The target is a NUDIX family hydrolase from Lachnospiraceae.

Target sequence: MLIAERIRGRRKTMSEQIKRVNRELKFKGTIIDFYQDTMEINGDHTVVWDFIKHKGAAAVVPVTEDGKILMVRQYRNALERYTLEIPAGALDEEGEPGFKCAARELEEETGYKSEELEWLITLRTTVAFCNEKIEVYVAKNLIPSNSI

Starting binder sequence: QKEVVVFDPDTLDDIEDGDVIRFAETDDEEDDVVERMRRIFPGADIEVEDDEDFFLIAANLKNVRLVLLFVKDPDDDDGSPRVYMAIIPVDNQ

Predicted structure:
Amino acid sequence: MLIAERIRGRRKTMSEQIKRVNRELKFKGTIIDFYQDTMEINGDHTVVWDFIKHKGAAAVVPVTEDGKILMVRQYRNALERYTLEIPAGALDEEGEPGFKCAARELEEETGYKSEELEWLITLRTTVAFCNEKIEVYVAKNLIPSNSI
Amino acid sequence: QKEVVVFDPDTLDDIEDGDVIRFAETDDEEDDVVERMRRIFPGADIEVEDDEDFFLIAANLKNVRLVLLFVKDPDDDDGSPRVYMAIIPVDNQ
């Protein structure tokens, strides 16, 4: 009881009241939009934080019948190398259902479709300055696509 | 267009660390993710470990292990959990 009350008191005095009072677009890029947010801290002062707006994304774990996973090699310019990653891609528009994006990206990147696409987890990967949200799906019963 | 690679221990080239989704935040509850994993893989061995420092969920598939590791912070009782997602190749004997 006493220790818990001291801890709670300390958290209250260390907690900041943070309010975004403005968000201003600074640069509209090809795939991201860069903003600067004016934040009010404790009703006391303001600071400016960088913010990158992202539409969202979906990723797929494509599982073969013998329990292996398909991945794709992708050049990542930020790493200046190829990576080995599960298929993934950005939503075409804000509000696109993630399962629709997942199905599209799986087919486009691997040439497979799935009759069993199931949501597993939603991840937020870059919270320090970006609102990217990735819905992760599992795809079973992979079928080669004839639309390639 | 992308090169498709089958991820298993017998056919993969060297894997650079950091190529698998590694670190994220999530608002999903661990028990809900366990239920989804069991539904997705109803015949698989689903390993669940609830420890003081972590909550682990692993689907043990024939040739890979799909792992979600939720990190607990005993000093942060209202924050979103941090999670590592990993895909680990295994030999199936």

All structures and effects on binding described here were predicted computationally, not measured.

## Round 1: L68V

Binder residue L68, on strand 5, lay against the target's L120 and I121. Shortening it to valine was predicted to be neutral, and the starting design stayed in place. The valine only grazed target I121, and binder F70 also lost touch with that residue, while binder R36 gained a contact with target L120. The patch apparently tolerated a slightly smaller hydrophobic side chain.

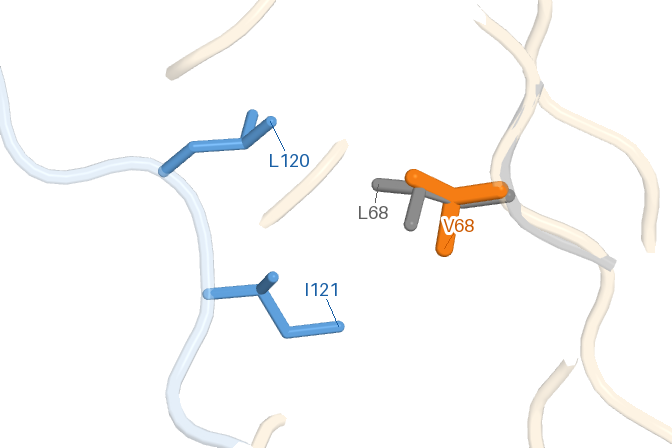
L68V beside target L120 and I121, with the old side chain in gray, the new one in orange and target residues in blue. Here and below, any dashes link polar atoms that lie close in one sampled model; some don't hold up in repeat predictions, and the text doesn't count them.

## Round 2: F23V

F23, on binder strand 2, made only glancing contact with target T125. The valine variant underperformed in silico and was dropped. V23 brushed T125 just as lightly, so the local contacts did not explain the result. Farther along the strand, binder D19 lost its salt bridge to target R81, though the connection is uncertain.

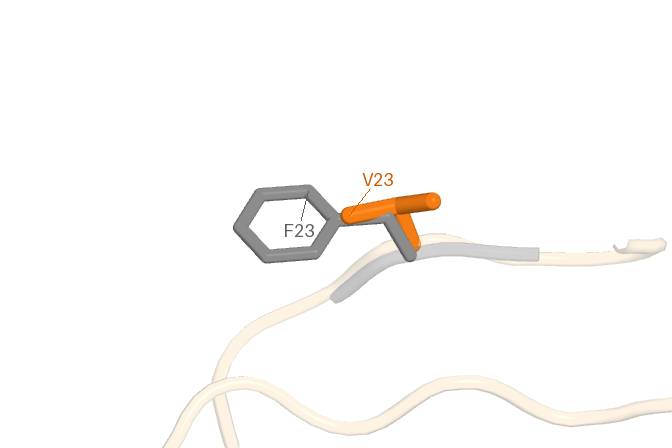
F23V, with no target residue near enough to be drawn.

## Round 3: K2E + V6L + D28H + V33A

Near the binder's N-terminus, K2 formed a salt bridge with target E109, hydrogen-bonded to Q74 and touched V72, while V6 on strand 1 leaned on target K68. Binder loop residue D28 hydrogen-bonded to the backbone of target T122 and lay against W119 and I121, the latter also a partner of V33 on binder helix 1.

The combination was predicted to be strongly deleterious and was discarded. The binder settled in a different position, with E2 only skimming the target and the other three new residues making no stable contact. Placing a carboxylate near target E109 probably turned attraction into repulsion, but any of the four mutations could have contributed.

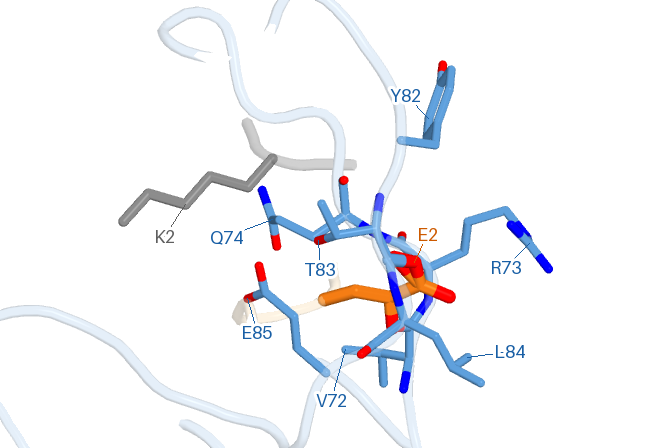
K2E with target V72, R73, Q74 and Y82 through E85, the old binder superposed on the new pose.

## Round 4: K2P + D27T + P42Y + L68A

Two of these binder positions had substantial contacts: K2 with target V72, Q74 and E109, and L68 with target L120 and I121. The loop residues D27 and P42 merely brushed target R124 and K140, respectively.

This variant underperformed badly in silico and was not kept. No reliable binding geometry emerged, leaving no new contacts to inspect. Proline cannot replace lysine's charge, and alanine covers far less hydrophobic surface than leucine, so either is a plausible culprit.

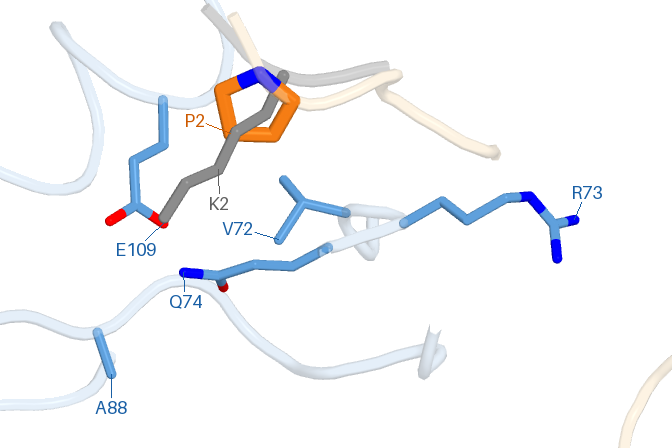
K2P with target V72, R73, Q74, A88 and E109.

## Round 5: D19V + A24R + D28T + L61I

On binder strand 2, D19 paired with target R81, touched T83 and L84 and hydrogen-bonded to the L84 backbone, while A24 rested on target L123 and T125. In the binder's loops, D28 engaged target W119, I121 and T122, and L61 touched target V63.

Together the mutations were predicted to be highly deleterious, so the starting design stood. Binder V19 met target M71 and L84, and R24 made a backbone hydrogen bond with target R124. Binder T28 kept the bond to T122 but lost W119, and I61 traded target V63 for G67. Binder I40 also left target L120. Thinner hydrophobic packing may have outweighed the gains, although no single mutation could be blamed.

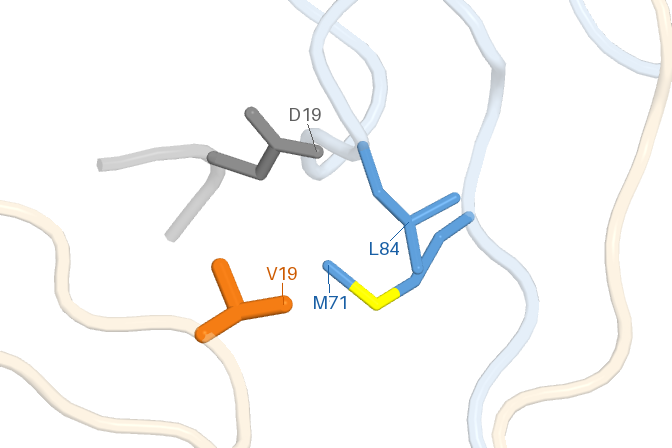
D19V with target M71 and L84, the old binder overlaid on the new pose.

## Round 6: F7P

Just past binder strand 1, F7 made a backbone hydrogen bond with target I69 and nestled against I69, M71 and L84. Proline here proved neutral in silico and was not adopted. Lacking an amide hydrogen, it gave up the backbone bond, and it touched only M71. Binder D8 lost its salt bridge to target K68 as well. A new backbone bond between binder K62 and target G67 may have compensated.

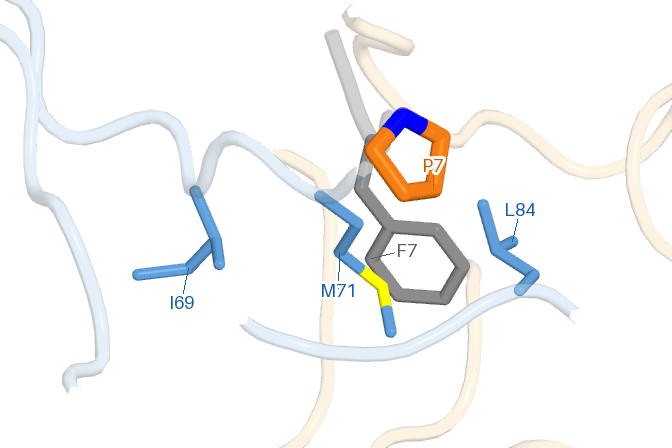
F7P with target I69, M71 and L84.

## Round 7: V5I + D8S + K62G + I87K

V5 on binder strand 1 paired its backbone with target M71 and touched R73 and L84. Binder loop residues D8 and K62 formed a salt bridge with target K68 and leaned on target D66, respectively. I87, on binder strand 6, covered target I69 and M71.

A large deleterious effect was predicted, and the set was rejected. I5 preserved the backbone pairing, but S8 could not form the salt bridge, G62 scarcely reached the target, and K87 found no lasting partner. Lysine is poorly suited to the greasy surface of I69 and M71, making I87K a reasonable but unproven suspect.

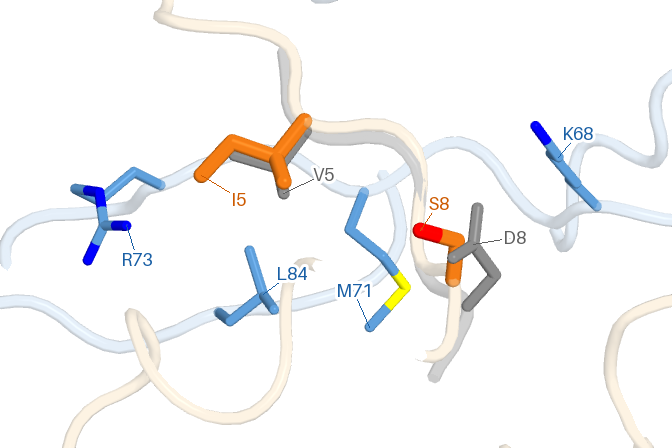
V5I and D8S with target K68, M71, R73 and L84.

## Round 8: V6P + A24G + E25L + N63R

Binder V6 had touched target K68. On binder strand 2, A24 lay against target L123 and T125, and E25 paired its backbone with target R124 while touching V127. Binder loop residue N63 hydrogen-bonded to the backbones of target D66 and G67 and contacted K68.

This variant outperformed the starting design in silico and became the best design so far. P6 now rested on target L70, G24 made only faint contacts, and L25 kept both of the glutamate's interactions. R63 retained the bond to G67 but not the one to D66. Elsewhere, binder V83 gained target I121, while binder D19 lost its salt bridge. Leucine against V127 and proline against L70 are both good nonpolar matches and may explain the gain, but neither was tested alone.

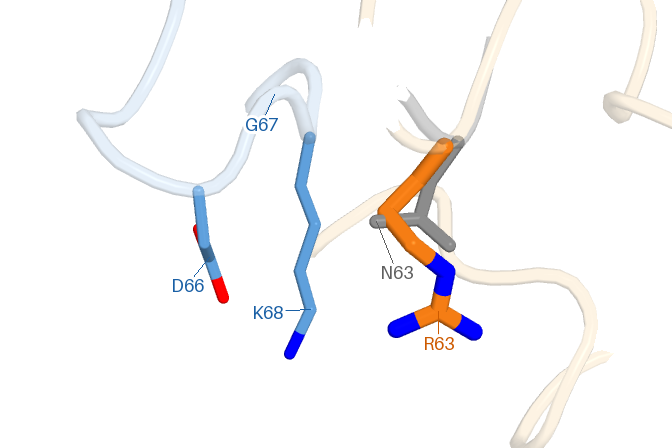
N63R with target D66, G67 and K68.

## Round 9: V5I

In the new background, binder V5 kept its backbone bond with target M71 and touched L84. Isoleucine, introduced alone, was predicted to make no real difference, and valine stayed. The extra methyl group reached target R73, while binder D8 lost some contact with target K68. Either β-branched side chain seemed to suit this strand position.

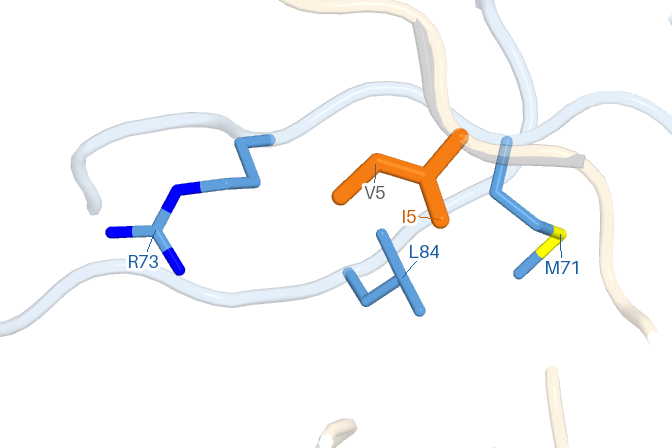
V5I with target M71, R73 and L84.

## Round 10: M37V

M37 extended from binder helix 1 to target L120. The prediction for valine was neutral, leaving the best design so far unchanged. The shorter side chain hardly reached L120, and nothing else changed at the interface. This contact was probably minor, perhaps because binder I40 also covered L120.

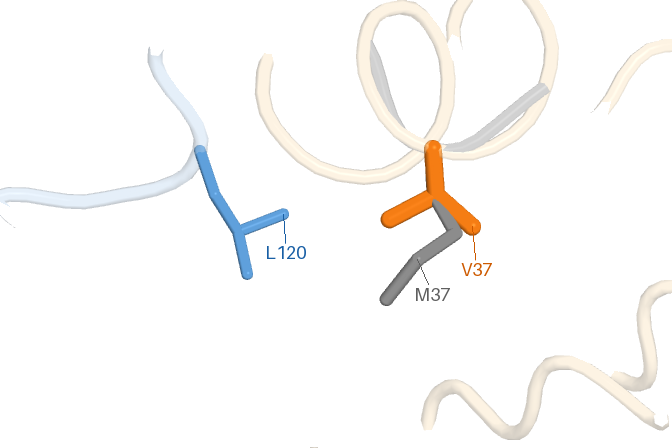
M37V with target L120.

## Round 11: Q1R + V33D + I40K + R63K

The binder's first residue, Q1, touched target T110 and hydrogen-bonded to its backbone, and binder R63 engaged target G67 and K68. On binder helix 1, V33 met target I121, while I40 sat among target E118, L120, V138 and K140, with a backbone hydrogen bond to K140.

The variant fell far short in silico, underperforming the best design so far, and was set aside. It yielded no trustworthy model of the complex. V33D and I40K both put charges on the helix's hydrophobic face, where shedding water would be costly. That is the likeliest explanation, though the four effects could not be separated.

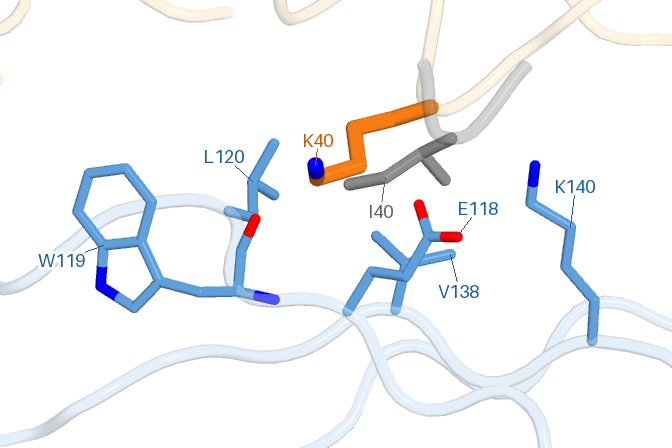
I40K with target E118, W119, L120, V138 and K140.

## Round 12: V83I

V83, on binder strand 6, contacted target I121 and L123. Enlarging it to isoleucine was predicted to be deleterious, so valine was retained. I83 touched the same two residues, but binder I21 lost target I86, suggesting that the added bulk disturbed a snug fit. The salt bridge from binder D19 to target R81 returned without rescuing the variant.

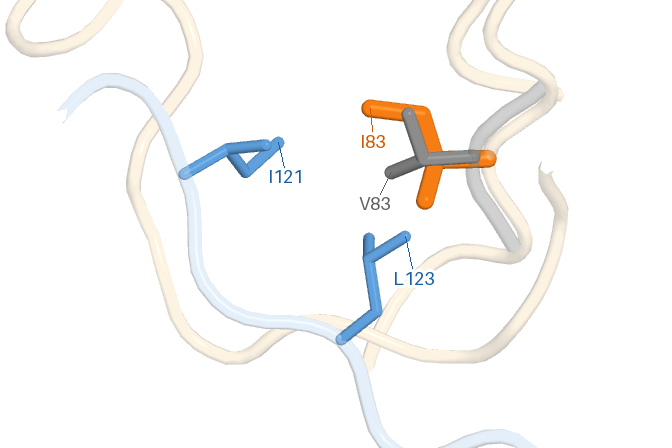
V83I with target I121 and L123.

## Round 13: K2E + F7Q + L25P + D28G

All four binder residues made hydrogen bonds: K2 to target Q74 and E109 (also its salt-bridge partner), F7 to the backbone of I69, L25 to that of R124, and D28 to that of T122. F7 also touched target M71, L25 met V127, and D28 lay against W119 and I121.

The mutant underperformed by a wide margin in silico and was abandoned. The binder moved on the target, with E2 and G28 disengaged and Q7 just brushing target L84. P25 still touched V127 but lost the strand pairing, and binder E3 lost its pairing with target R73. Weakening both paired strands at once probably displaced the binder. As in round 3, positions 2 and 28 changed together, so their roles remained entangled.

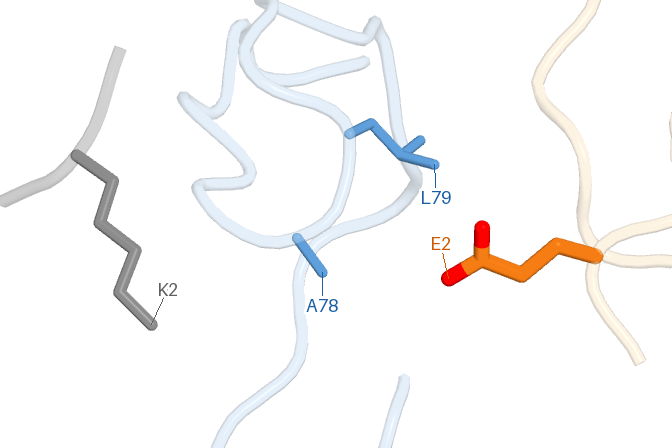
K2E with target A78 and L79, the old binder superposed on the new pose.

## Round 14: V5I + D19L + I21V

Binder V5 still engaged target M71 and L84. On binder strand 2, D19 no longer had a stable partner, and I21 rested against target I86.

The trio was predicted to be beneficial and was carried forward as the best design so far. I5 added target R73, L19 settled against target L84, and V21 kept I86. Since V5I alone had been neutral, the gain probably involved strand 2. Replacing an idle carboxylate with a leucine beside L84 is an appealing explanation, but I21V may have contributed.

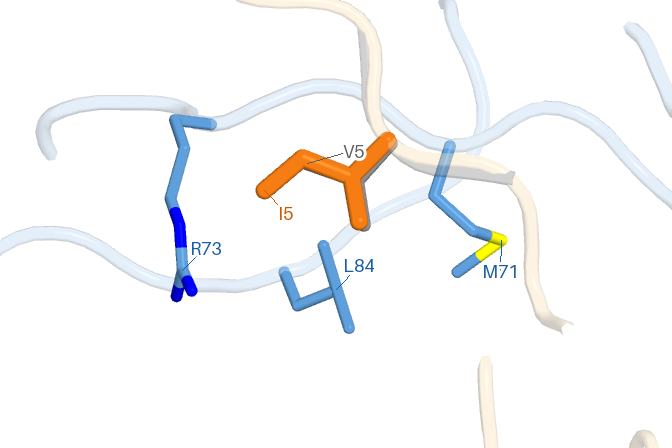
V5I with target M71, R73 and L84.

## Round 15: F23S

Binder F23, on strand 2, only skimmed target L123 and T125. With serine in its place, the design outperformed the best design so far in silico, and the mutation was kept. S23 touched the same residues just as faintly, and the only gain was between binder F7 and target M71. The contacts offered no clear explanation. Smaller size alone would not account for it either, since valine had been deleterious here in an earlier background.

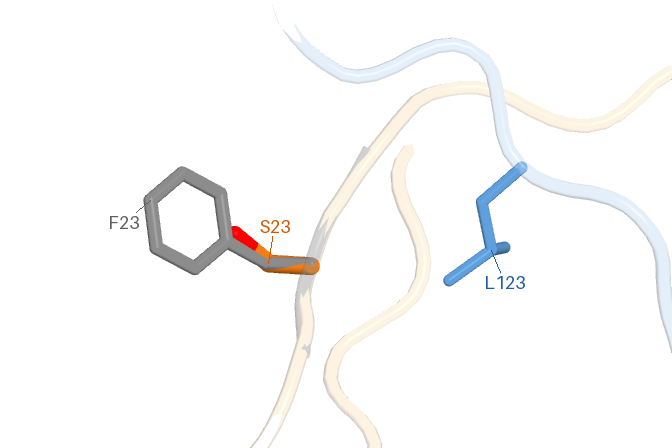
F23S with target L123.

## The resulting design

The round 15 design was the best overall. It carried V5I + V6P + D19L + I21V + F23S + A24G + E25L + N63R, had a confidently modelled interface, and far outperformed the starting design in silico.

Final binder sequence: QKEVIPFDPDTLDDIEDGLVVRSGLTDDEEDDVVERMRRIFPGADIEVEDDEDFFLIAANLKRVRLVLLFVKDPDDDDGSPRVYMAIIPVDNQ

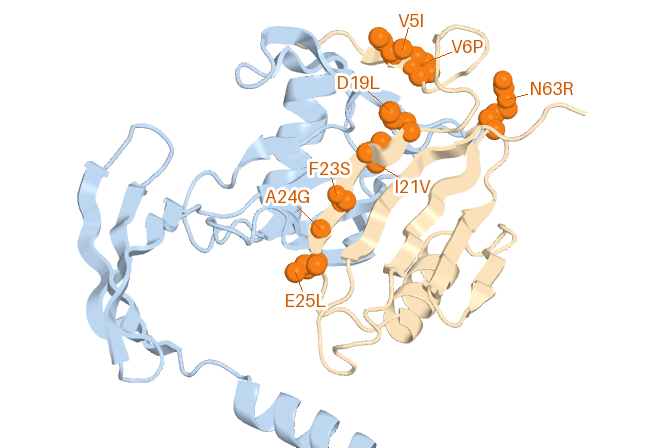
The final complex, with the target in pale blue, the binder in pale orange and the side chains that differ from the start as orange spheres.

## What this target wants from a binder

The predictions favor a binder that pairs its backbone with two stretches of the target: binder positions 3, 5 and 7 with target R73, M71 and I69, and position 25 with target R124. Polar anchors flank these pairings, notably binder K2 near target E109 and D28 at the backbone of target T122. Every variant that replaced either anchor fared much worse, though always alongside other mutations.

Around the paired strands, the models favor nonpolar side chains of moderate size. Binder I5 and L19 meet target L84, V21 meets I86, L25 meets V127, and I87 covers I69 and M71. Binder V33, I40, F41 and V83 cover the patch formed by target L120, I121, L123 and V138. Valine was preferred to isoleucine at binder position 83, and serine to phenylalanine at 23, whereas positions 5, 7, 37 and 68 each tolerated a substitution.

On the evidence of combined mutations, the predictions argue against charges at binder positions 33, 40 and 87, an acid at 2, and proline at 25. They also show that an extra salt bridge need not mean a better design.